# Mutational analysis of a minibinder against a pentapeptide repeat protein

A protein surface that mixes exposed aromatic and aliphatic side chains with polar and charged ones sets a double problem: a binder must cover the nonpolar groups while leaving the polar ones paired or solvated. The site considered here is such a surface, formed by loops of a pentapeptide repeat-containing protein from Achromobacter spanius. All structures and binding outcomes below come from computation, and none has been measured.

Target sequence: MGSKLSGVKMVEAWLINSYFMRVIARNSDFTNAIAICADFSNGDFTGATLCNLDVRFASLERTKLVGADVRVKNAEDASWHGAPDDENTIWPSNPDPGEAGSKKMP

Starting minibinder, 92 residues: SFRFPPGDPPVLFVDDPERVTAELRARLSARIGDRFRAQPARTASGASVVVVLLADDLSEEEKAEAERIVAEVVARDKNGEPDRATRERRLQ

Each step mutates the best design so far and is compared with it. Target residues are always labelled as such; all others belong to the binder.

Step 1. F13L changes strand 1, and R37S and R42L change strand 2. The starting design cannot be placed reliably on the target, so the old contacts are unknown. Predicted affinity decreases. The variant also lacks a dependable pose, leaving the loss unexplained.

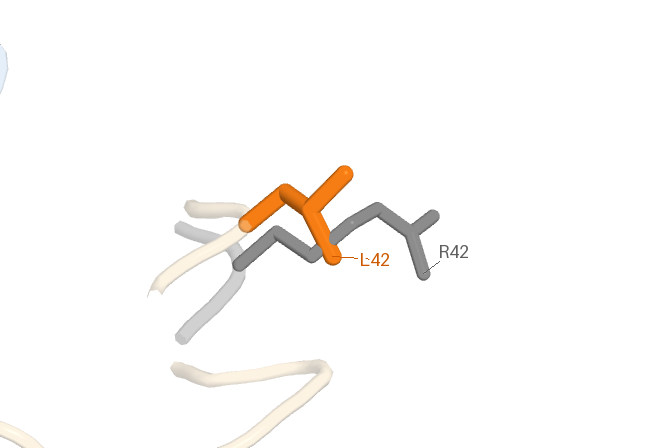
R42L, with the old side chain gray and the new one orange; target residues, blue in close-ups, are here too distant to draw. In every panel, a dashed line is a polar contact in that particular model; only those that persist from model to model count as bonds in the text.

Step 2. V11W puts a bulky indole on strand 1, replacing a valine with no assignable partner. The variant underperforms in silico. Its placement remains uncertain, so no particular clash can be blamed.

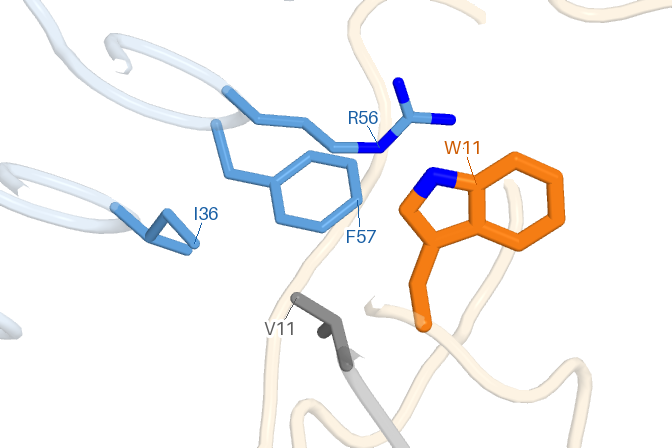
V11W with target Ile36, Arg56 and Phe57.

Step 3. F4Q, V11T and A41K replace nonpolar residues of unknown contacts in the N-terminal loop, strand 1 and strand 2. Computed binding goes down. No clear pose emerges, and the three effects cannot be separated.

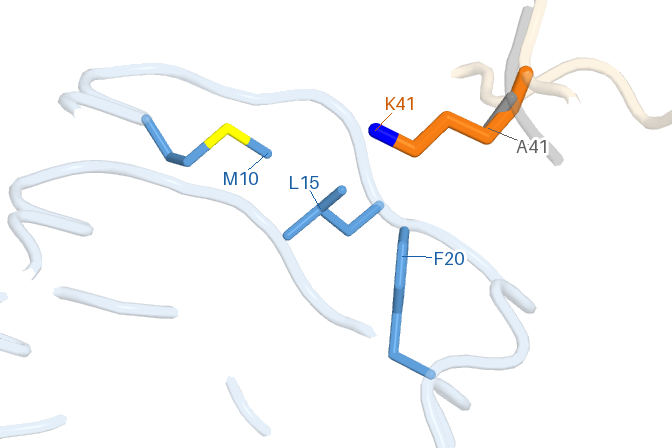
A41K, in overlay, with target Met10, Leu15 and Phe20.

Step 4. D8H, L53Y and R89Y bring aromatic rings to the N-terminal loop, strand 3 and helix 3, again at positions without established partners. The set is predicted to be tolerated, with little change. The binder still has no settled position, and the starting design is retained.

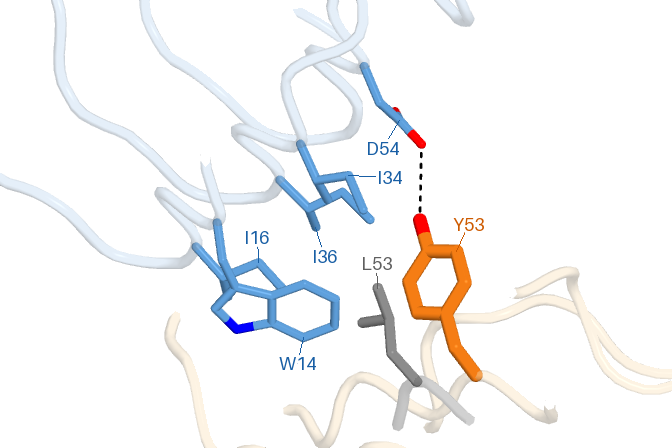
L53Y with target Trp14, Ile16, Ile34, Ile36 and Asp54.

Step 5. P10A replaces a strand 1 proline whose contacts are likewise undefined. Predicted affinity increases greatly, and this becomes the best design so far. The binder now adopts a defined pose, although Ala10 makes no persistent contact with the target. The benefit is therefore probably indirect: proline restricts the backbone and lacks an amide hydrogen, so alanine may let the strand form better and position its neighbours.

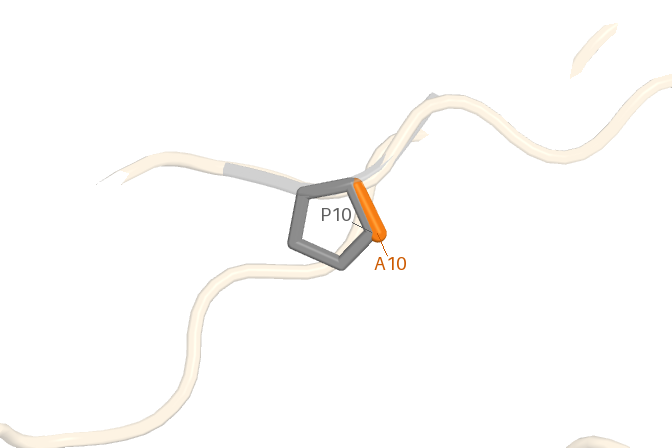
P10A, with no target residue near enough to draw.

Step 6. A47H enlarges a strand 3 residue that has no lasting target contact. Computed binding is about level, and the mutation is not kept. His47 finds no partner either, which probably accounts for the indifference.

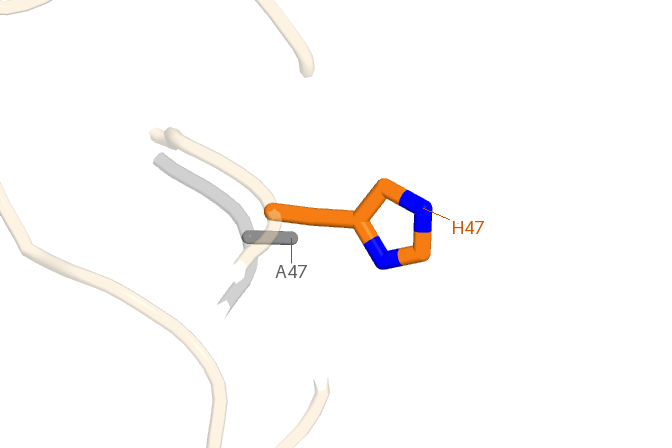
A47H, with no target residue in drawing range.

Step 7. F13N exchanges a strand 1 ring that rests against target Phe57 for a small amide. The mutation is predicted to be damaging. Asn13 does not hold on to the target, suggesting that burial of one phenyl ring against the other contributes to the interface.

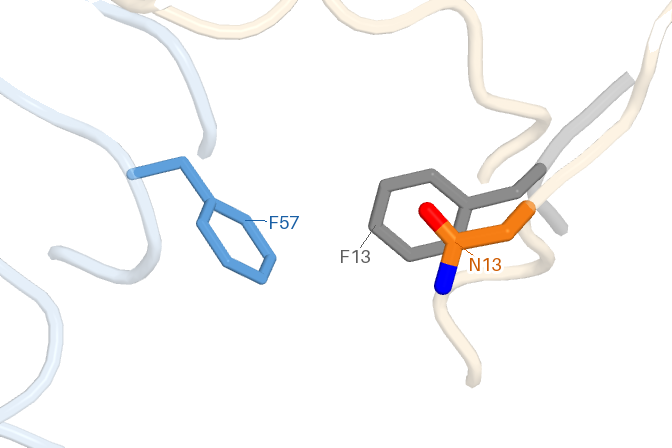
F13N with target Phe57.

Step 8. P9V alters a loop proline that lies against target Ile34 and Ile36 and hydrogen bonds through its backbone to target Arg56. Predicted affinity decreases. Val9 keeps the hydrogen bond but loses the isoleucine packing, and the salt bridge from Asp8 to target Lys73 disappears. Since valine is also nonpolar, proline probably contributes through its shape and rigidity, which may also orient Asp8.

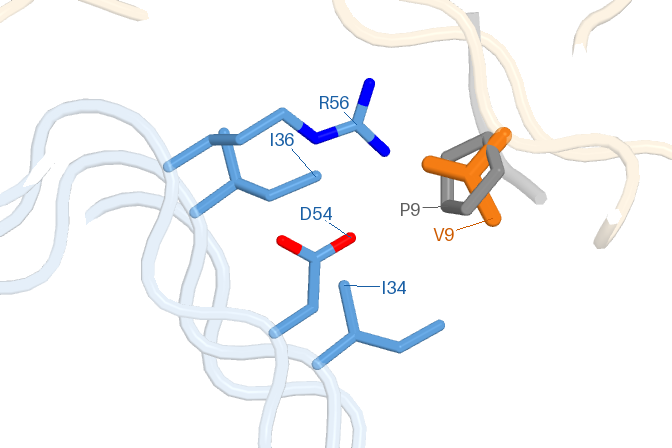
P9V with target Ile34, Ile36, Asp54 and Arg56.

Step 9. F13D places a carboxylate where Phe13 meets target Phe57. Computed binding goes down. Like asparagine, Asp13 makes no stable target contact, consistent with a short polar side chain being unable to cover the target's ring.

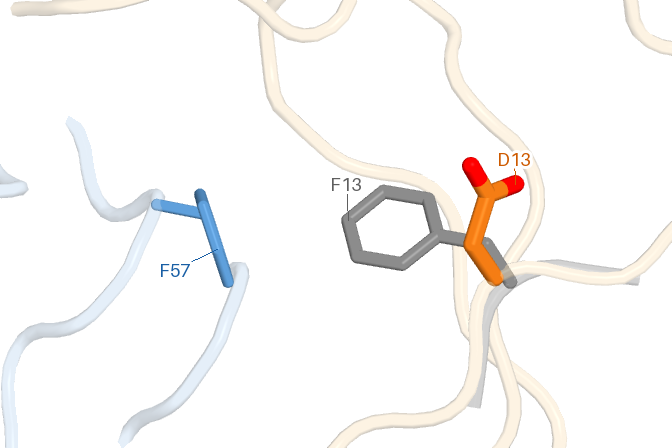
F13D with target Phe57.

Step 10. T86V swaps a hydroxyl for a methyl group at a helix 3 position that does not consistently touch the target. The variant performs about equally in silico and is not adopted. Val86 is similarly unengaged, so the interface is probably unaffected.

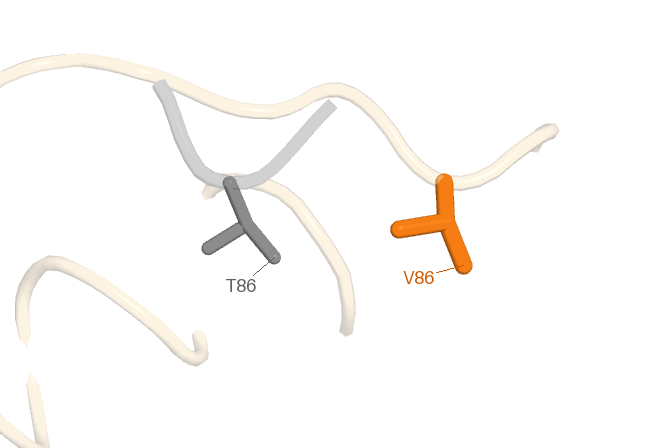
T86V, in overlay, with no target residue close enough to show.

Step 11. R37K, T43V and V51M alter strands 2 and 3, where Arg37 lies on target Trp14, Thr43 on target Phe57, and Val51 on target Ile16 and Ile36. Predicted affinity decreases sharply, and the binder can no longer be placed with confidence. The mutations look mild, but lysine lacks arginine's flat guanidinium, valine lacks threonine's hydroxyl, and methionine is longer than valine. Any of these differences could upset a close fit.

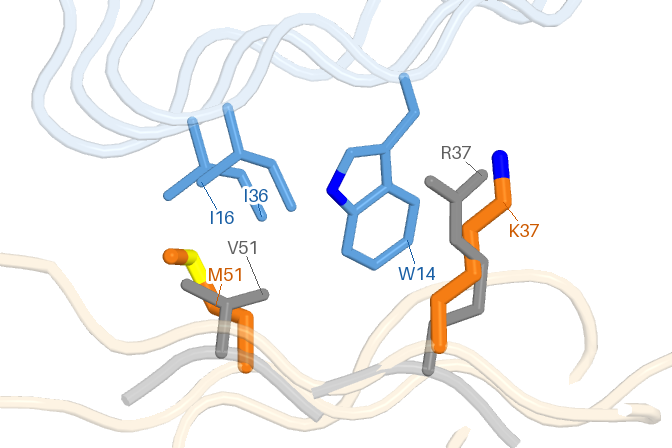
V51M and R37K with target Trp14, Ile16 and Ile36.

Step 12. D8E lengthens the acid paired with target Lys73, while R37F and T43E replace the residues against target Trp14 and Phe57, respectively. The combination is predicted to be severely damaging. No reliable pose remains. Burying a glutamate beside a phenyl ring could be costly, although that effect is not isolated here.

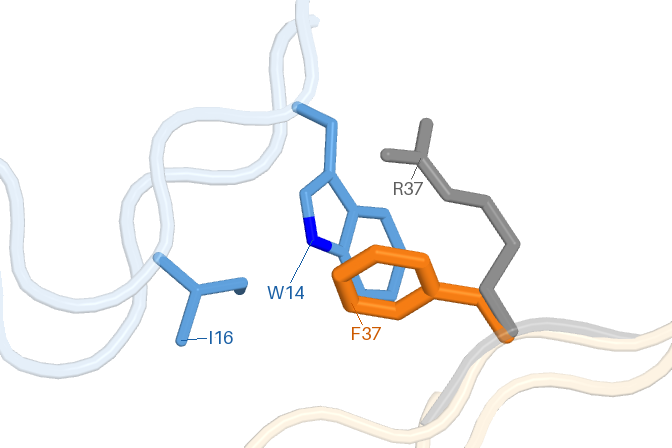
R37F, in overlay, with target Trp14 and Ile16.

Step 13. R19E in helix 1 and D56S in a loop change residues without regular target contacts, and V49L extends a strand 3 residue that only grazes target Cys37. The variant outperforms in silico by a wide margin, and all three mutations join P10A in the best design so far. Leu49 now packs against target Phe57, while Glu19 and Ser56 remain unengaged. Packing of Val11 on target Ile36 and of Ala41 on target Asn17 is lost. The longer leucine plausibly helps Phe13 and Thr43 enclose the target's ring, but indirect contributions from the other mutations cannot be excluded.

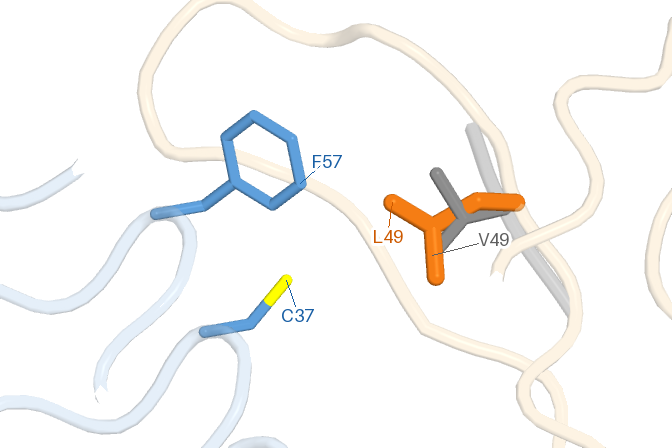
V49L, in overlay, with target Cys37 and Phe57.

Step 14. P9M, F13R and R37L replace the proline that meets target Ile34, Ile36 and Arg56, the ring on target Phe57, and the arginine on target Trp14. Computed binding goes down steeply, and the pose becomes uncertain. Steps 7 to 9 make the loss of Pro9 and Phe13 likely causes; the share of R37L is unknown.

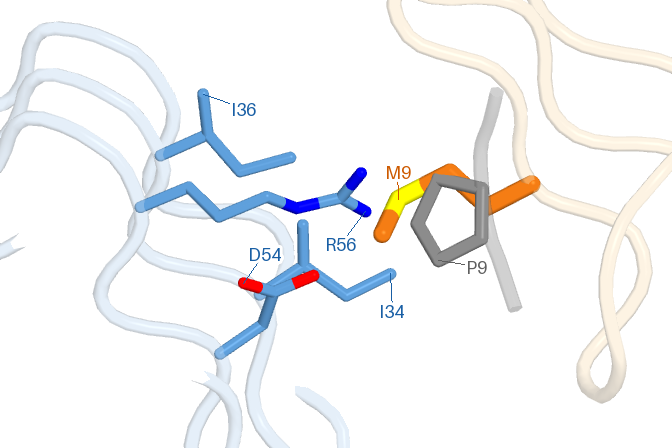
P9M, in overlay, with target Ile34, Ile36, Asp54 and Arg56.

Step 15. D8I, F13V and P40L introduce aliphatic side chains where Asp8 pairs with target Lys73, Phe13 covers target Phe57, and Pro40 of strand 2 brushes target Asn17. The variant underperforms heavily in silico. Its contacts cannot be assigned, but isoleucine cannot form a salt bridge, and valine may be too short to stand in for the ring.

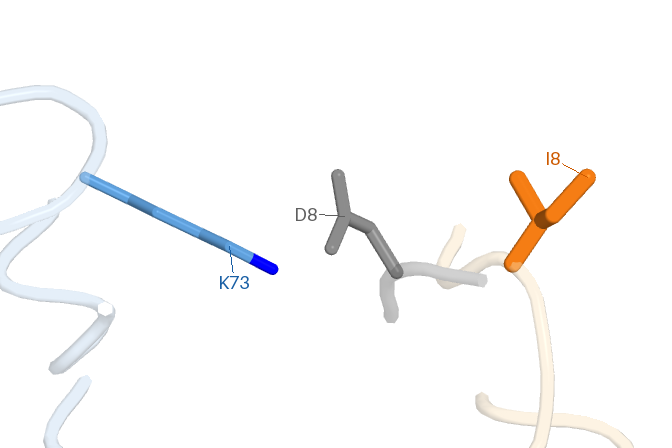
D8I, in overlay, with target Lys73.

Step 16. R37F and A41S change the strand 2 residues against target Trp14 and Cys37, respectively, and L91Y changes a C-terminal loop residue with no steady partner. Predicted affinity decreases greatly, although the pose stays defined. Phe37 lies against target Trp14 and Ile16, Ser41 still meets target Cys37, and Tyr91 is unengaged. Phe4 gains packing on target Trp14, as does Val11 on target Ile36 and Phe57. However, Gln39 loses its hydrogen bond to target Trp14 and its packing on target Ile16, and the Arg42 backbone loses its hydrogen bond to target Asn17. The added nonpolar contact apparently cannot compensate for these strand 2 interactions, though no single mutation can be held responsible.

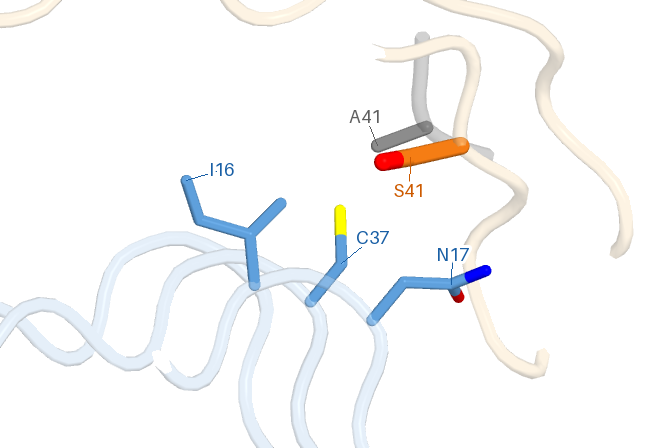
A41S with target Ile16, Asn17 and Cys37.

Step 17. A41Y and T43Y put large rings at the positions touching target Cys37 and Phe57, accompanied by L91F outside the interface. Together they are predicted to be highly damaging. The binder loses its defined placement, perhaps because the tyrosines do not fit where small residues let strand 2 approach the target.

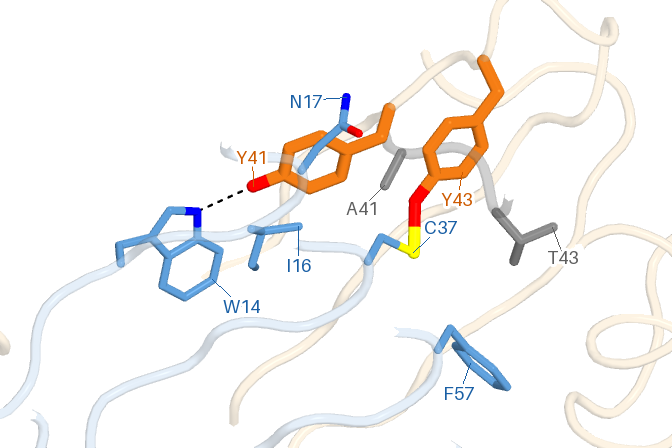
A41Y and T43Y with target Trp14, Ile16, Asn17, Cys37 and Phe57.

Step 18. D8G and P9G remove the side chains that pair with target Lys73 and cover target Ile34 and Ile36, while R90I changes an unengaged loop residue. Computed binding goes down drastically. No dependable pose is found. Consecutive glycines probably loosen the loop as well as giving up its charge and packing.

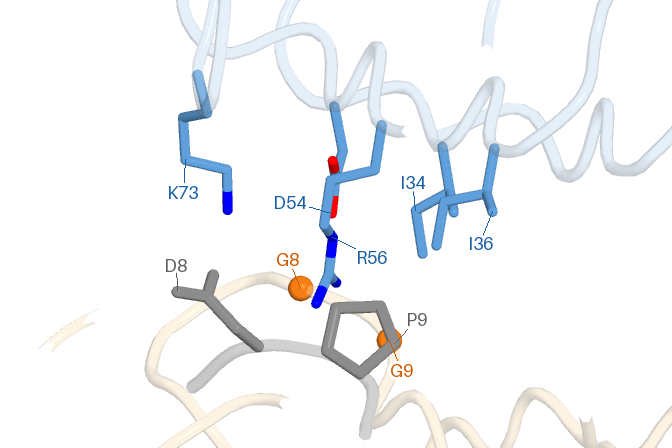
P9G and D8G with target Ile34, Ile36, Asp54, Arg56 and Lys73.

Step 19. D8I removes the charge facing target Lys73, A41V adds branching against target Cys37, and R90F changes a residue with no persistent contact. Predicted affinity decreases steeply, and the binder's position is unresolved. A missing salt bridge and crowding at position 41 are both plausible causes.

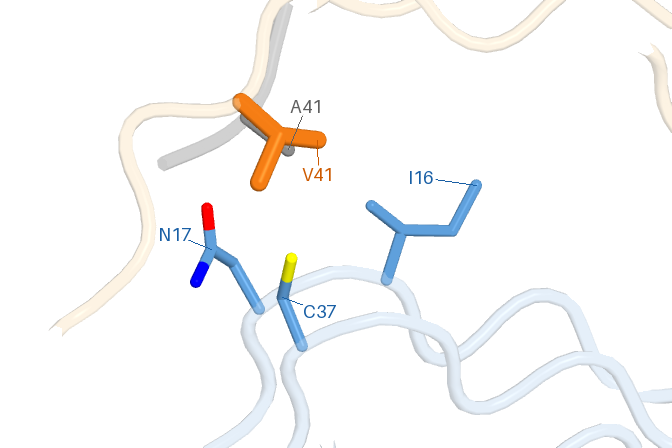
A41V, in overlay, with target Ile16, Asn17 and Cys37.

The best design overall is that of step 13, carrying P10A, R19E, V49L and D56S. It far outperforms the starting design in silico, and its interface is predicted with confidence.

Final sequence: SFRFPPGDPAVLFVDDPEEVTAELRARLSARIGDRFRAQPARTASGASLVVVLLASDLSEEEKAEAERIVAEVVARDKNGEPDRATRERRLQ

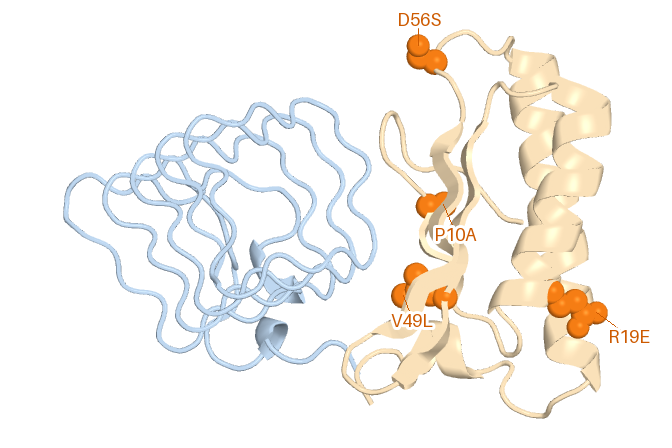
The final complex, with the target pale blue, the binder pale orange and the side chains that differ from the start as orange spheres.

Against this target, the predictions favor a sheet that fits closely over the exposed nonpolar residues. Target Phe57 is covered by aromatic Phe13, compact Thr43 and aliphatic Leu49. Val51 covers target Ile16 and Ile36, Arg37 and Leu53 lie against target Trp14, and small Ala41 meets target Cys37. Polar contacts complete the fit: Gln39 packs on target Trp14 and Ile16 and hydrogen bonds to the former and to the backbone of the latter, while the Arg42 backbone bonds to target Asn17. In the adjoining loop, acidic Asp8 pairs with target Lys73, and rigid Pro9 covers target Ile34 and Ile36 while its backbone bonds to target Arg56.

Single mutations support proline at position 9, alanine over proline at 10, and phenylalanine over short polar residues at 13. The preferences at positions 8, 37, 41, 43, 49 and 51 rest on combined mutations and are less certain. The predictions disfavor loosening the loop or removing its acid, adding bulk at 41 and 43, replacing Arg37, and gaining nonpolar contact at the expense of the strand 2 hydrogen bonds.